Side-chain changes in a minibinder against a cupin type-2 domain-containing protein

The site on this cupin type-2 domain-containing protein posed a mixed chemical problem: a helical binder had to cover a threonine-rich strand and loops in which nonpolar side chains lay among charges and exposed backbone.

Target sequence: MAVNVVDPKKERTTTTPAGTMTALATPTSGSHQLSTWRVRMEPGSTSPEHRIDRDQVWMPVTGGFEVTVDGRTAEVTTGQAVTIPADSLRRVRTGTAPGEALVCMVPGGHASVPGKDGTMPLPWAE

Starting binder sequence, 65 residues: MSKALEYYLELFEEAKKIKDSSTRLELLSKAFEIFFPAYVYGDEEGVEEEFEKLEKEIEEALKNQ

This is the structural model for those sequences.
């Protein structure tokens, strides 16, 4: 039986001021119930404050992150995991070192930004 | 229409003409990268239809890989 090993691809990589997301196992690569990707955030990075309509689990593999969820802040570092619940208002930051995490989400999640109409897709999760 | 939205639309239309799925995906990712900060941090509003079109084009390109 074949086992599908997914390699990171440039065409599945999206770079924003907040970070770089690279698709891993997603519905397109045969993971129909989970989307996974790698996120890298350079030192001193801050994500926008936003909501996503699915739970996300963040599992750092390098460095650590400050995660704010509905006004409550915690740090997550390598060997740990944090759940960012669906529809929570979140913001993720790095400190003086770069951070890298694996992220897992149920497929079909979309992001919204407070004060703006509509939702934004996550191309790296498709 | 802002400059970021104009550039996004240009890249989006160019991507639709590309037959190679990997190259099309790269252009679509680049279009998203350009529009993201204008939407998230800037004044762009009412662009849900454009994001829906982008999502569909990405899905189509992925199906053809």
């Amino acid at each position: 039986m074949a086992v599908n090993v997914v390699d990171p691809k440039k065409e599945r990589t999206t770079t924003t001021p907040a970070g770089t997301m690279t698709a891993l196992a997603t519905p397109t690569s045969g993971s129909h119930q989970l989307s996974t990707w790698r996120v890298r955030m350079e030192p001193g990075s801050t994500s926008p404050e936003h909501r996503i309509d699915r739970d996300q689990v963040w599992m750092p593999v390098t460095g650590g992150f400050e995660v704010t969820v509905d006004g409550r802040t915690a740090e997550v570092t390598t060997g740990q995991a944090v759940t960012i619940p669906a529809d929570s208002l979140r913001r993720v930051r790095t400190g003086t070192a770069p951070g890298e995490a694996l992220v897992c989400m149920v497929p079909g999640g979309h992001a919204s930004v407070p004060g703006k109409d509509g939702t934004m897709p996550l191309p790296w999760a498709e | 229409m802002s400059k970021a939205l104009e550039y996004y639309l240009e890249l989006f239309e160019e991507a639709k003409k590309i037959k190679d799925s990997s190259t099309r995906l790269e252009l679509l990712s680049k279009a998203f990268e350009i529009f993201f900060p204008a939407y998230v941090y800037g004044d762009e509003e009412g662009v849900e239809e454009e994001f829906e079109k982008l999502e569909k084009e990405i899905e189509e390109a992925l199906k053809n890989q």

All structures and outcomes here were computed predictions, not laboratory measurements. Each trial changed the parent sequence, meaning the best binder up to that point, and was compared with it.

Trial 1 combined Y39M and L62E. Y39, in helix 2, had hydrogen-bonded to target K116 and D117, while L62, in helix 3, touched target R12, T28 and E126. With both changes, predicted binding appeared greatly diminished, and they were dropped. The variant could not be placed reliably. Either the lost ring or a new carboxylate near target E126 may have been responsible.

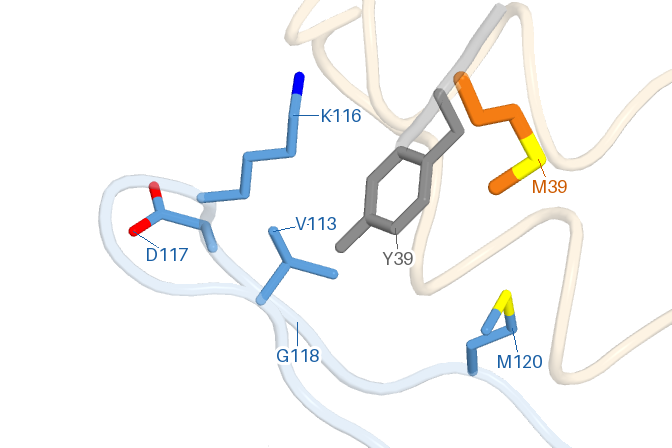
Y39M overlaid on the parent pose near target V113, K116, D117 and M120, with the old side chain gray, the new one orange and target residues blue. Each close-up shows one of several predicted models, with close polar atoms joined by dashes; some don't hold up in repeat predictions, and the text doesn't count them.

Trial 2 introduced L9N in helix 1 with S22D and F32W in helix 2. L9 had no stable partner, S22 hydrogen-bonded to target E11, and F32 lay against target T14, M120, P123 and W124. The computed outcome was strongly positive for binding, and the variant became the parent sequence. The pose shifted, D22 formed a salt bridge with target K9, W32 kept the same neighbours, and N9 made no steady contact. Charge pairing and a larger ring on a mostly nonpolar patch could both have helped.

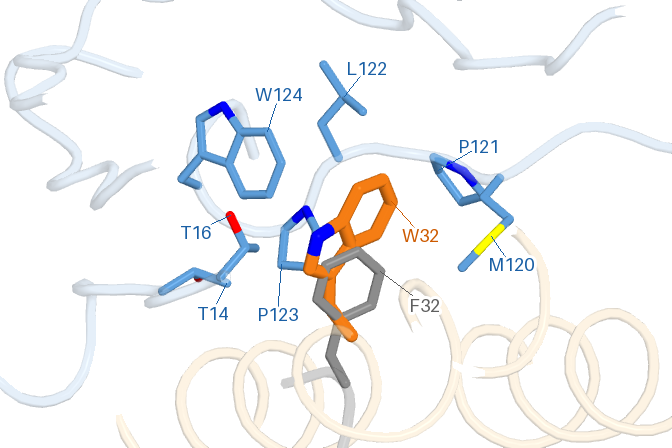
F32W beside target T14, M120, P123 and W124.

Trial 3 made M1R at the amino terminus, where methionine had grazed target D117. The modelled interaction was strengthened, and the change was kept. Arginine found no lasting partner despite the nearby acid, so the contacts did not explain the gain.

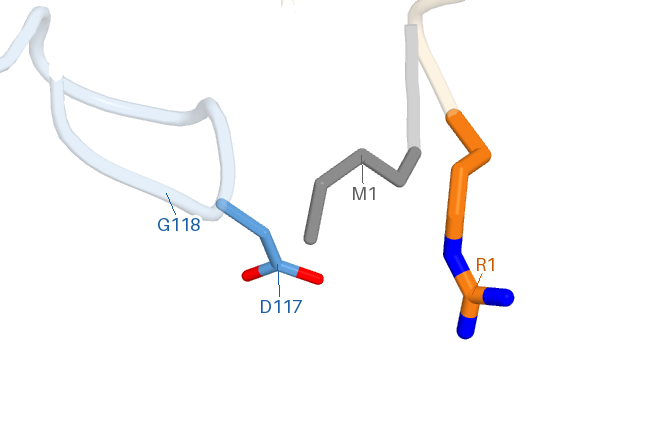
M1R near target D117 and G118.

Trial 4 made Y8L in helix 1. The tyrosine had rested on target M120 and P121 and hydrogen-bonded to the latter's backbone. The change gave a predicted affinity that was severely compromised, and it was discarded. Leucine reached only M120, and a hydrogen bond from binder N9 to the target T119 backbone, by then present in the parent, disappeared. A shorter side chain without a hydroxyl probably could not hold this loop.

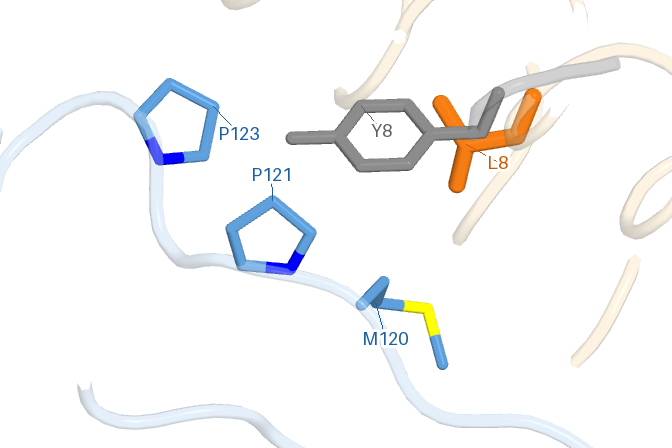
Y8L beside target M120, P121 and P123.

Trial 5 combined F12L in helix 1 with L28K and E33M in helix 2. F12 had touched target P121 and E126, L28 target P123, and E33 target T14 and T15. The set was expected to weaken the complex and was not kept. K28 paired with target E126, but M33 lost the hydrogen bond to the target T15 backbone, L12 retained only target P121, and binder Y8 let go of that proline. These losses apparently outweighed the salt bridge.

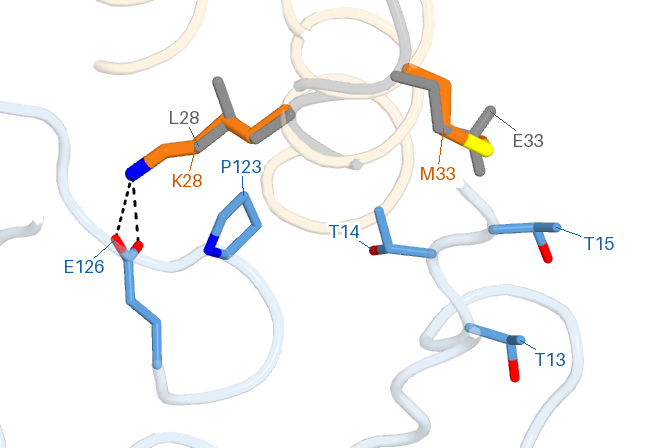
E33M and L28K with target T14, T15, P123 and E126.

Trial 6 made E26Y in helix 2, where glutamate had lain against the like-charged target E11. By the prediction, this likely diminished binding greatly, and the parent sequence stood. Tyrosine still touched E11, and binder S29 gained a hydrogen bond to the target T13 backbone. The contacts did not explain the loss, although the ring may have been too bulky.

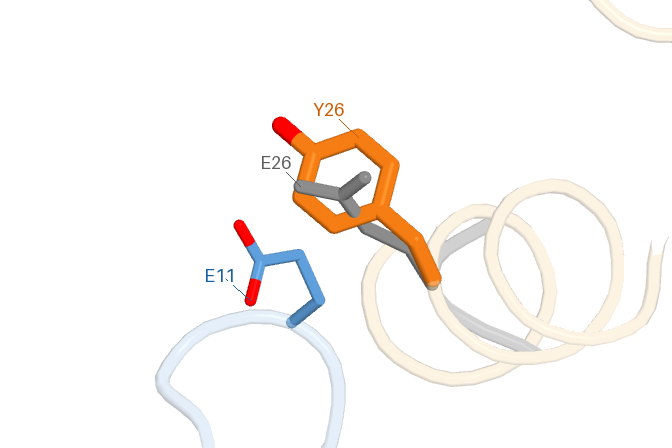
E26Y beside target E11.

Trial 7 combined L25Y, E26T and W32L in helix 2. L25 had touched target R12, T28 and E126, E26 target E11, and W32 target T14, M120 and L122 through W124. In their presence, predicted binding appeared sharply reduced, and none was kept. Y25 gained hydrogen bonds to target T26 and E126, and binder T26 made a backbone hydrogen bond with target E11, but L32 lost target M120 and L122. Removing the indole was a plausible cause, though not isolated.

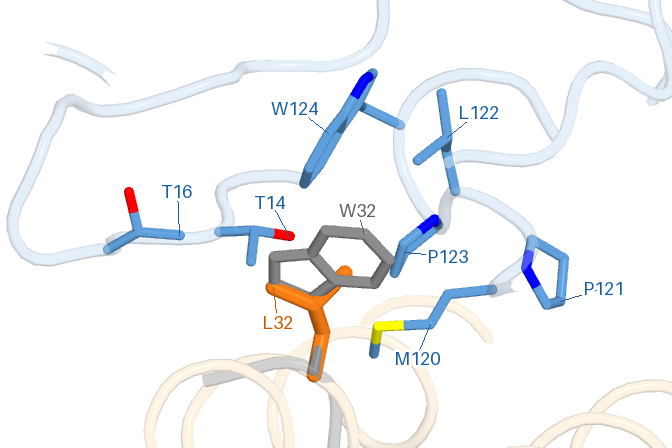
W32L near target T14, M120, L122 and W124.

Trial 8 paired L5A and F12W in helix 1. L5 had covered target G118 through M120, and F12 target P121 and E126. Computed against the parent sequence, the outcome was positive for binding, and both changes were carried forward. A5 scarcely reached the target, whereas W12 spanned target P121, L122, P123 and E126, and binder Y39 gained a hydrogen bond to the target V113 backbone. The broader ring may have helped, as may the room left by alanine.

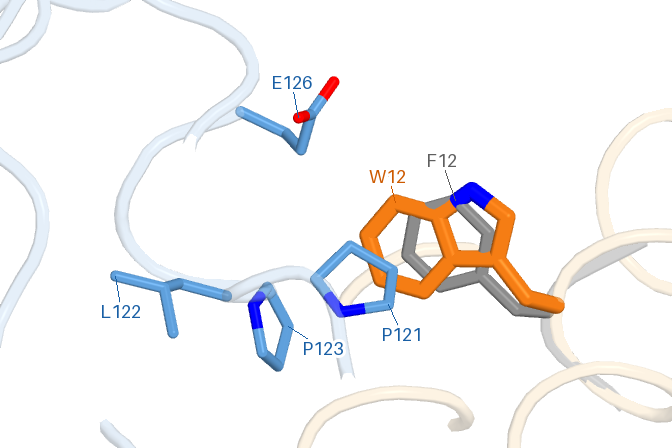
F12W beside target P121, L122, P123 and E126.

Trial 9 made Y39F. The tyrosine had lain among target S112, V113, K116 and M120, hydrogen-bonding to the backbone of target V113 and G118. The modelled interaction was preserved, and the parent sequence was retained. Phenylalanine lost those bonds but kept the packing and its own backbone bond to target K116, suggesting that the hydroxyl was dispensable.

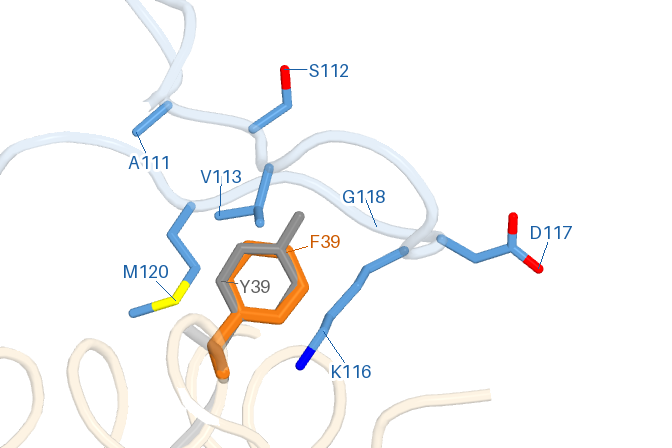
Y39F among target S112, V113, K116, G118 and M120.

Trial 10 paired L28R with Y39F. L28 had only brushed target P123, while Y39 sat against the target loop around V113. The predicted affinity was conserved, and neither change was adopted. R28 leaned on target P123, and binder D22 gained a salt bridge with target R12, while binder L25 and E26 lost contacts. Gains and losses may have cancelled.

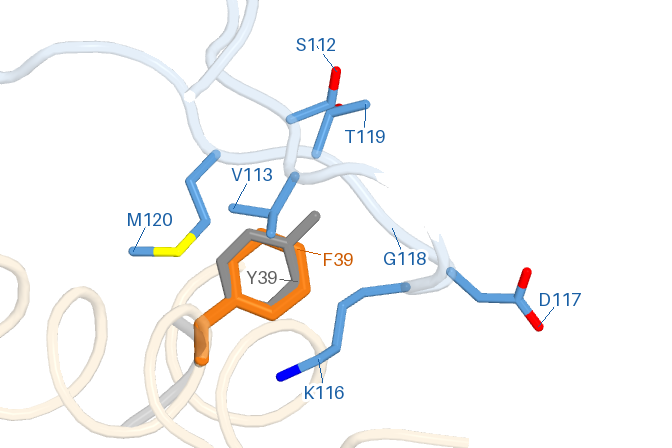
Y39F near target V113, K116, D117 and M120.

Trial 11 joined Y39F, at the same target loop, with E50K in helix 3, where glutamate had no regular target partner. The pair was expected to leave the complex unchanged and was not kept. F39 stayed against the loop and K50 remained unengaged, probably explaining why the charge reversal mattered little.

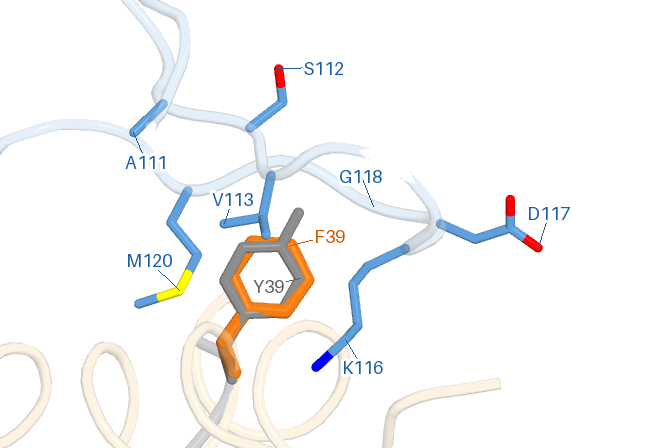
Y39F beside target S112, V113, K116 and D117.

Trial 12 combined Y8F, W12V and W32L, at positions whose rings had together covered target M120 through W124. According to the prediction, binding likely fell steeply, and the set was discarded. F8 kept its packing but lost the hydrogen bond to the target P121 backbone, V12 hardly reached that proline, and L32 lost target P121 and L122. Thinner coverage of this stretch was the likely cause, with each change's share unresolved.

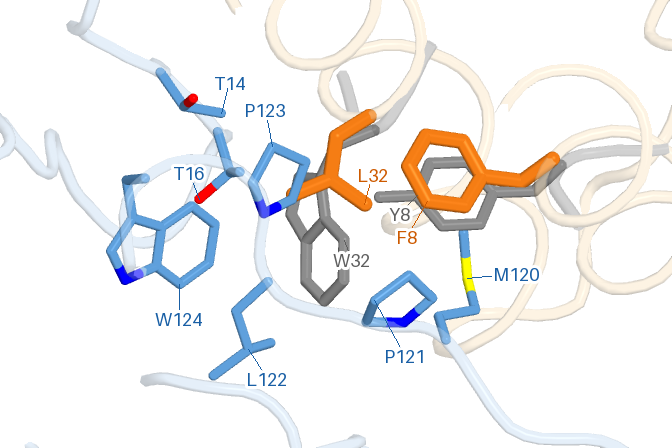
W32L and Y8F with target T14 and M120 through W124.

Trial 13 combined E26A, Y39F and A61V. E26 had touched target E11, Y39 the loop around target V113, and A61, in helix 3, nothing consistently. With these changes, predicted binding appeared unaffected, and the parent sequence stood. A26 still met target E11, F39 kept its packing, and V61 stayed clear, so little of importance seemed to have been removed.

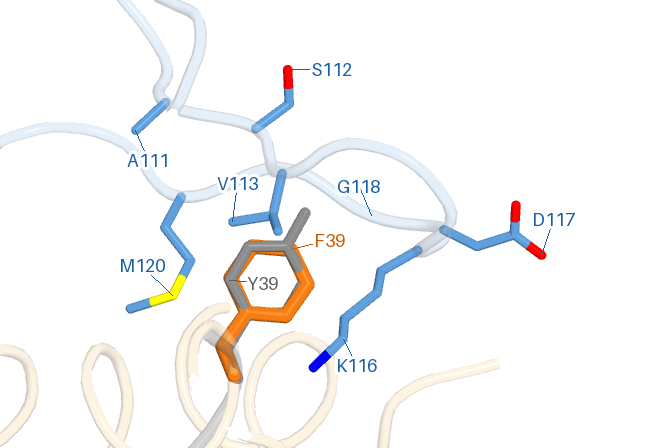
Y39F near target S112, V113, K116 and M120.

Trial 14 made the reversion R1M, where arginine by then rested against target D117. The computed outcome was flat for binding, and R1 stayed. Methionine touched the same aspartate, suggesting that the earlier advantage of arginine depended on context and not on a specific charge pair.

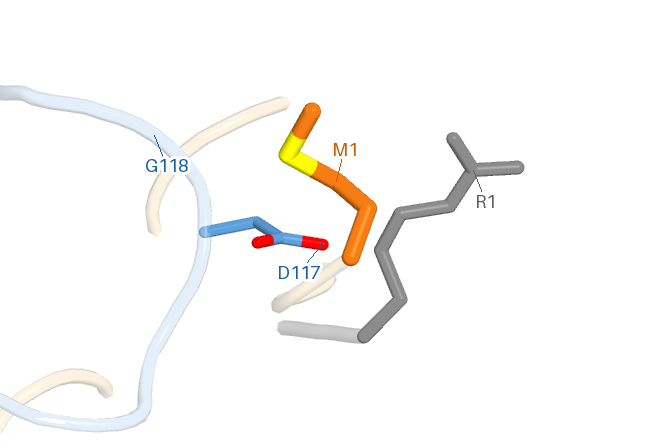
R1M near target D117 and G118.

Trial 15 made E26A alone, shortening the side chain that lay against target E11. The modelled interaction was preserved, and the change was not adopted. Alanine kept that contact. The carboxylate thus seemed unnecessary, pointing to bulk as the likelier problem with E26Y.

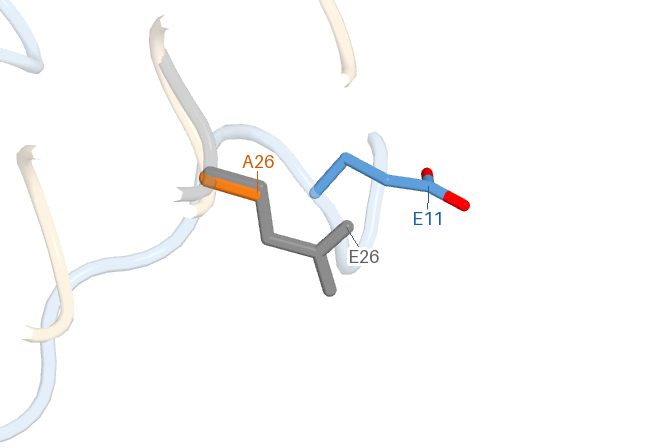
E26A beside target E11.

Trial 16 combined R1M, L28R and Y39F, whose parent residues had met target D117, the edge of target P123 and the loop around target V113, respectively. Together they gave a predicted affinity that was conserved, and none was kept. M1 touched target D117 and G118, R28 only skimmed the surface, and F39 stayed in place, consistent with their earlier tolerance.

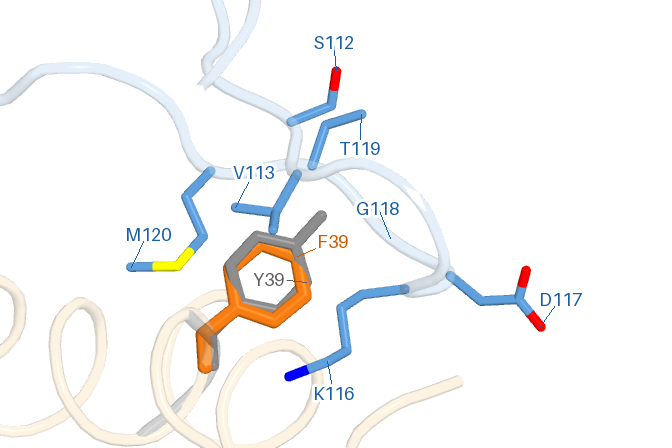
Y39F among target S112, V113, K116, D117 and M120.

The best design overall came from trial 8 and carried M1R, L5A, L9N, F12W, S22D and F32W. It was predicted to bind far better than the starting binder, with a confidently modelled interface.

Final sequence: RSKAAEYYNELWEEAKKIKDSDTRLELLSKAWEIFFPAYVYGDEEGVEEEFEKLEKEIEEALKNQ

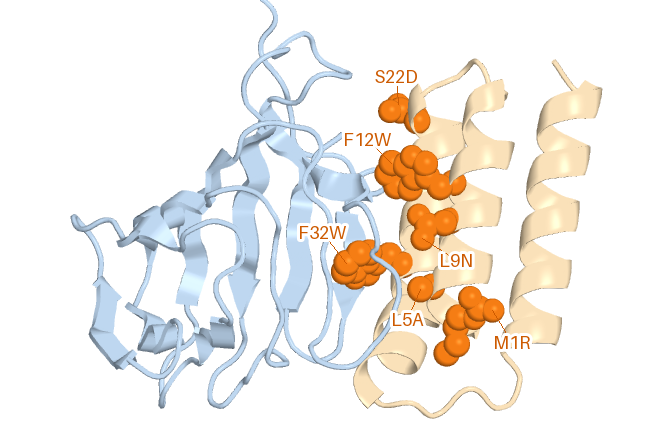
The whole final complex, with the target pale blue, the binder pale orange and side chains that differ from the start as orange spheres.

Overall, the predictions favored large aromatic side chains at binder positions 8, 12 and 32, gathered around target M120 through W124. Support was most direct for Y8, which combined ring packing with a hydrogen bond to the target backbone; the tryptophans were tested only alongside other changes. Position 39 accepted either tyrosine or phenylalanine. The favored design also kept D22 near target K9, L25 against target R12 and T28, and E33 bonded to the target strand, although none was tested alone. Positions 1, 28, 50 and 61 tolerated the substitutions tried in that design, and position 26 accepted glutamate or alanine. The predictions disfavored tyrosine at 26 and every variant that replaced an interface ring with an aliphatic side chain, even when new polar contacts formed elsewhere.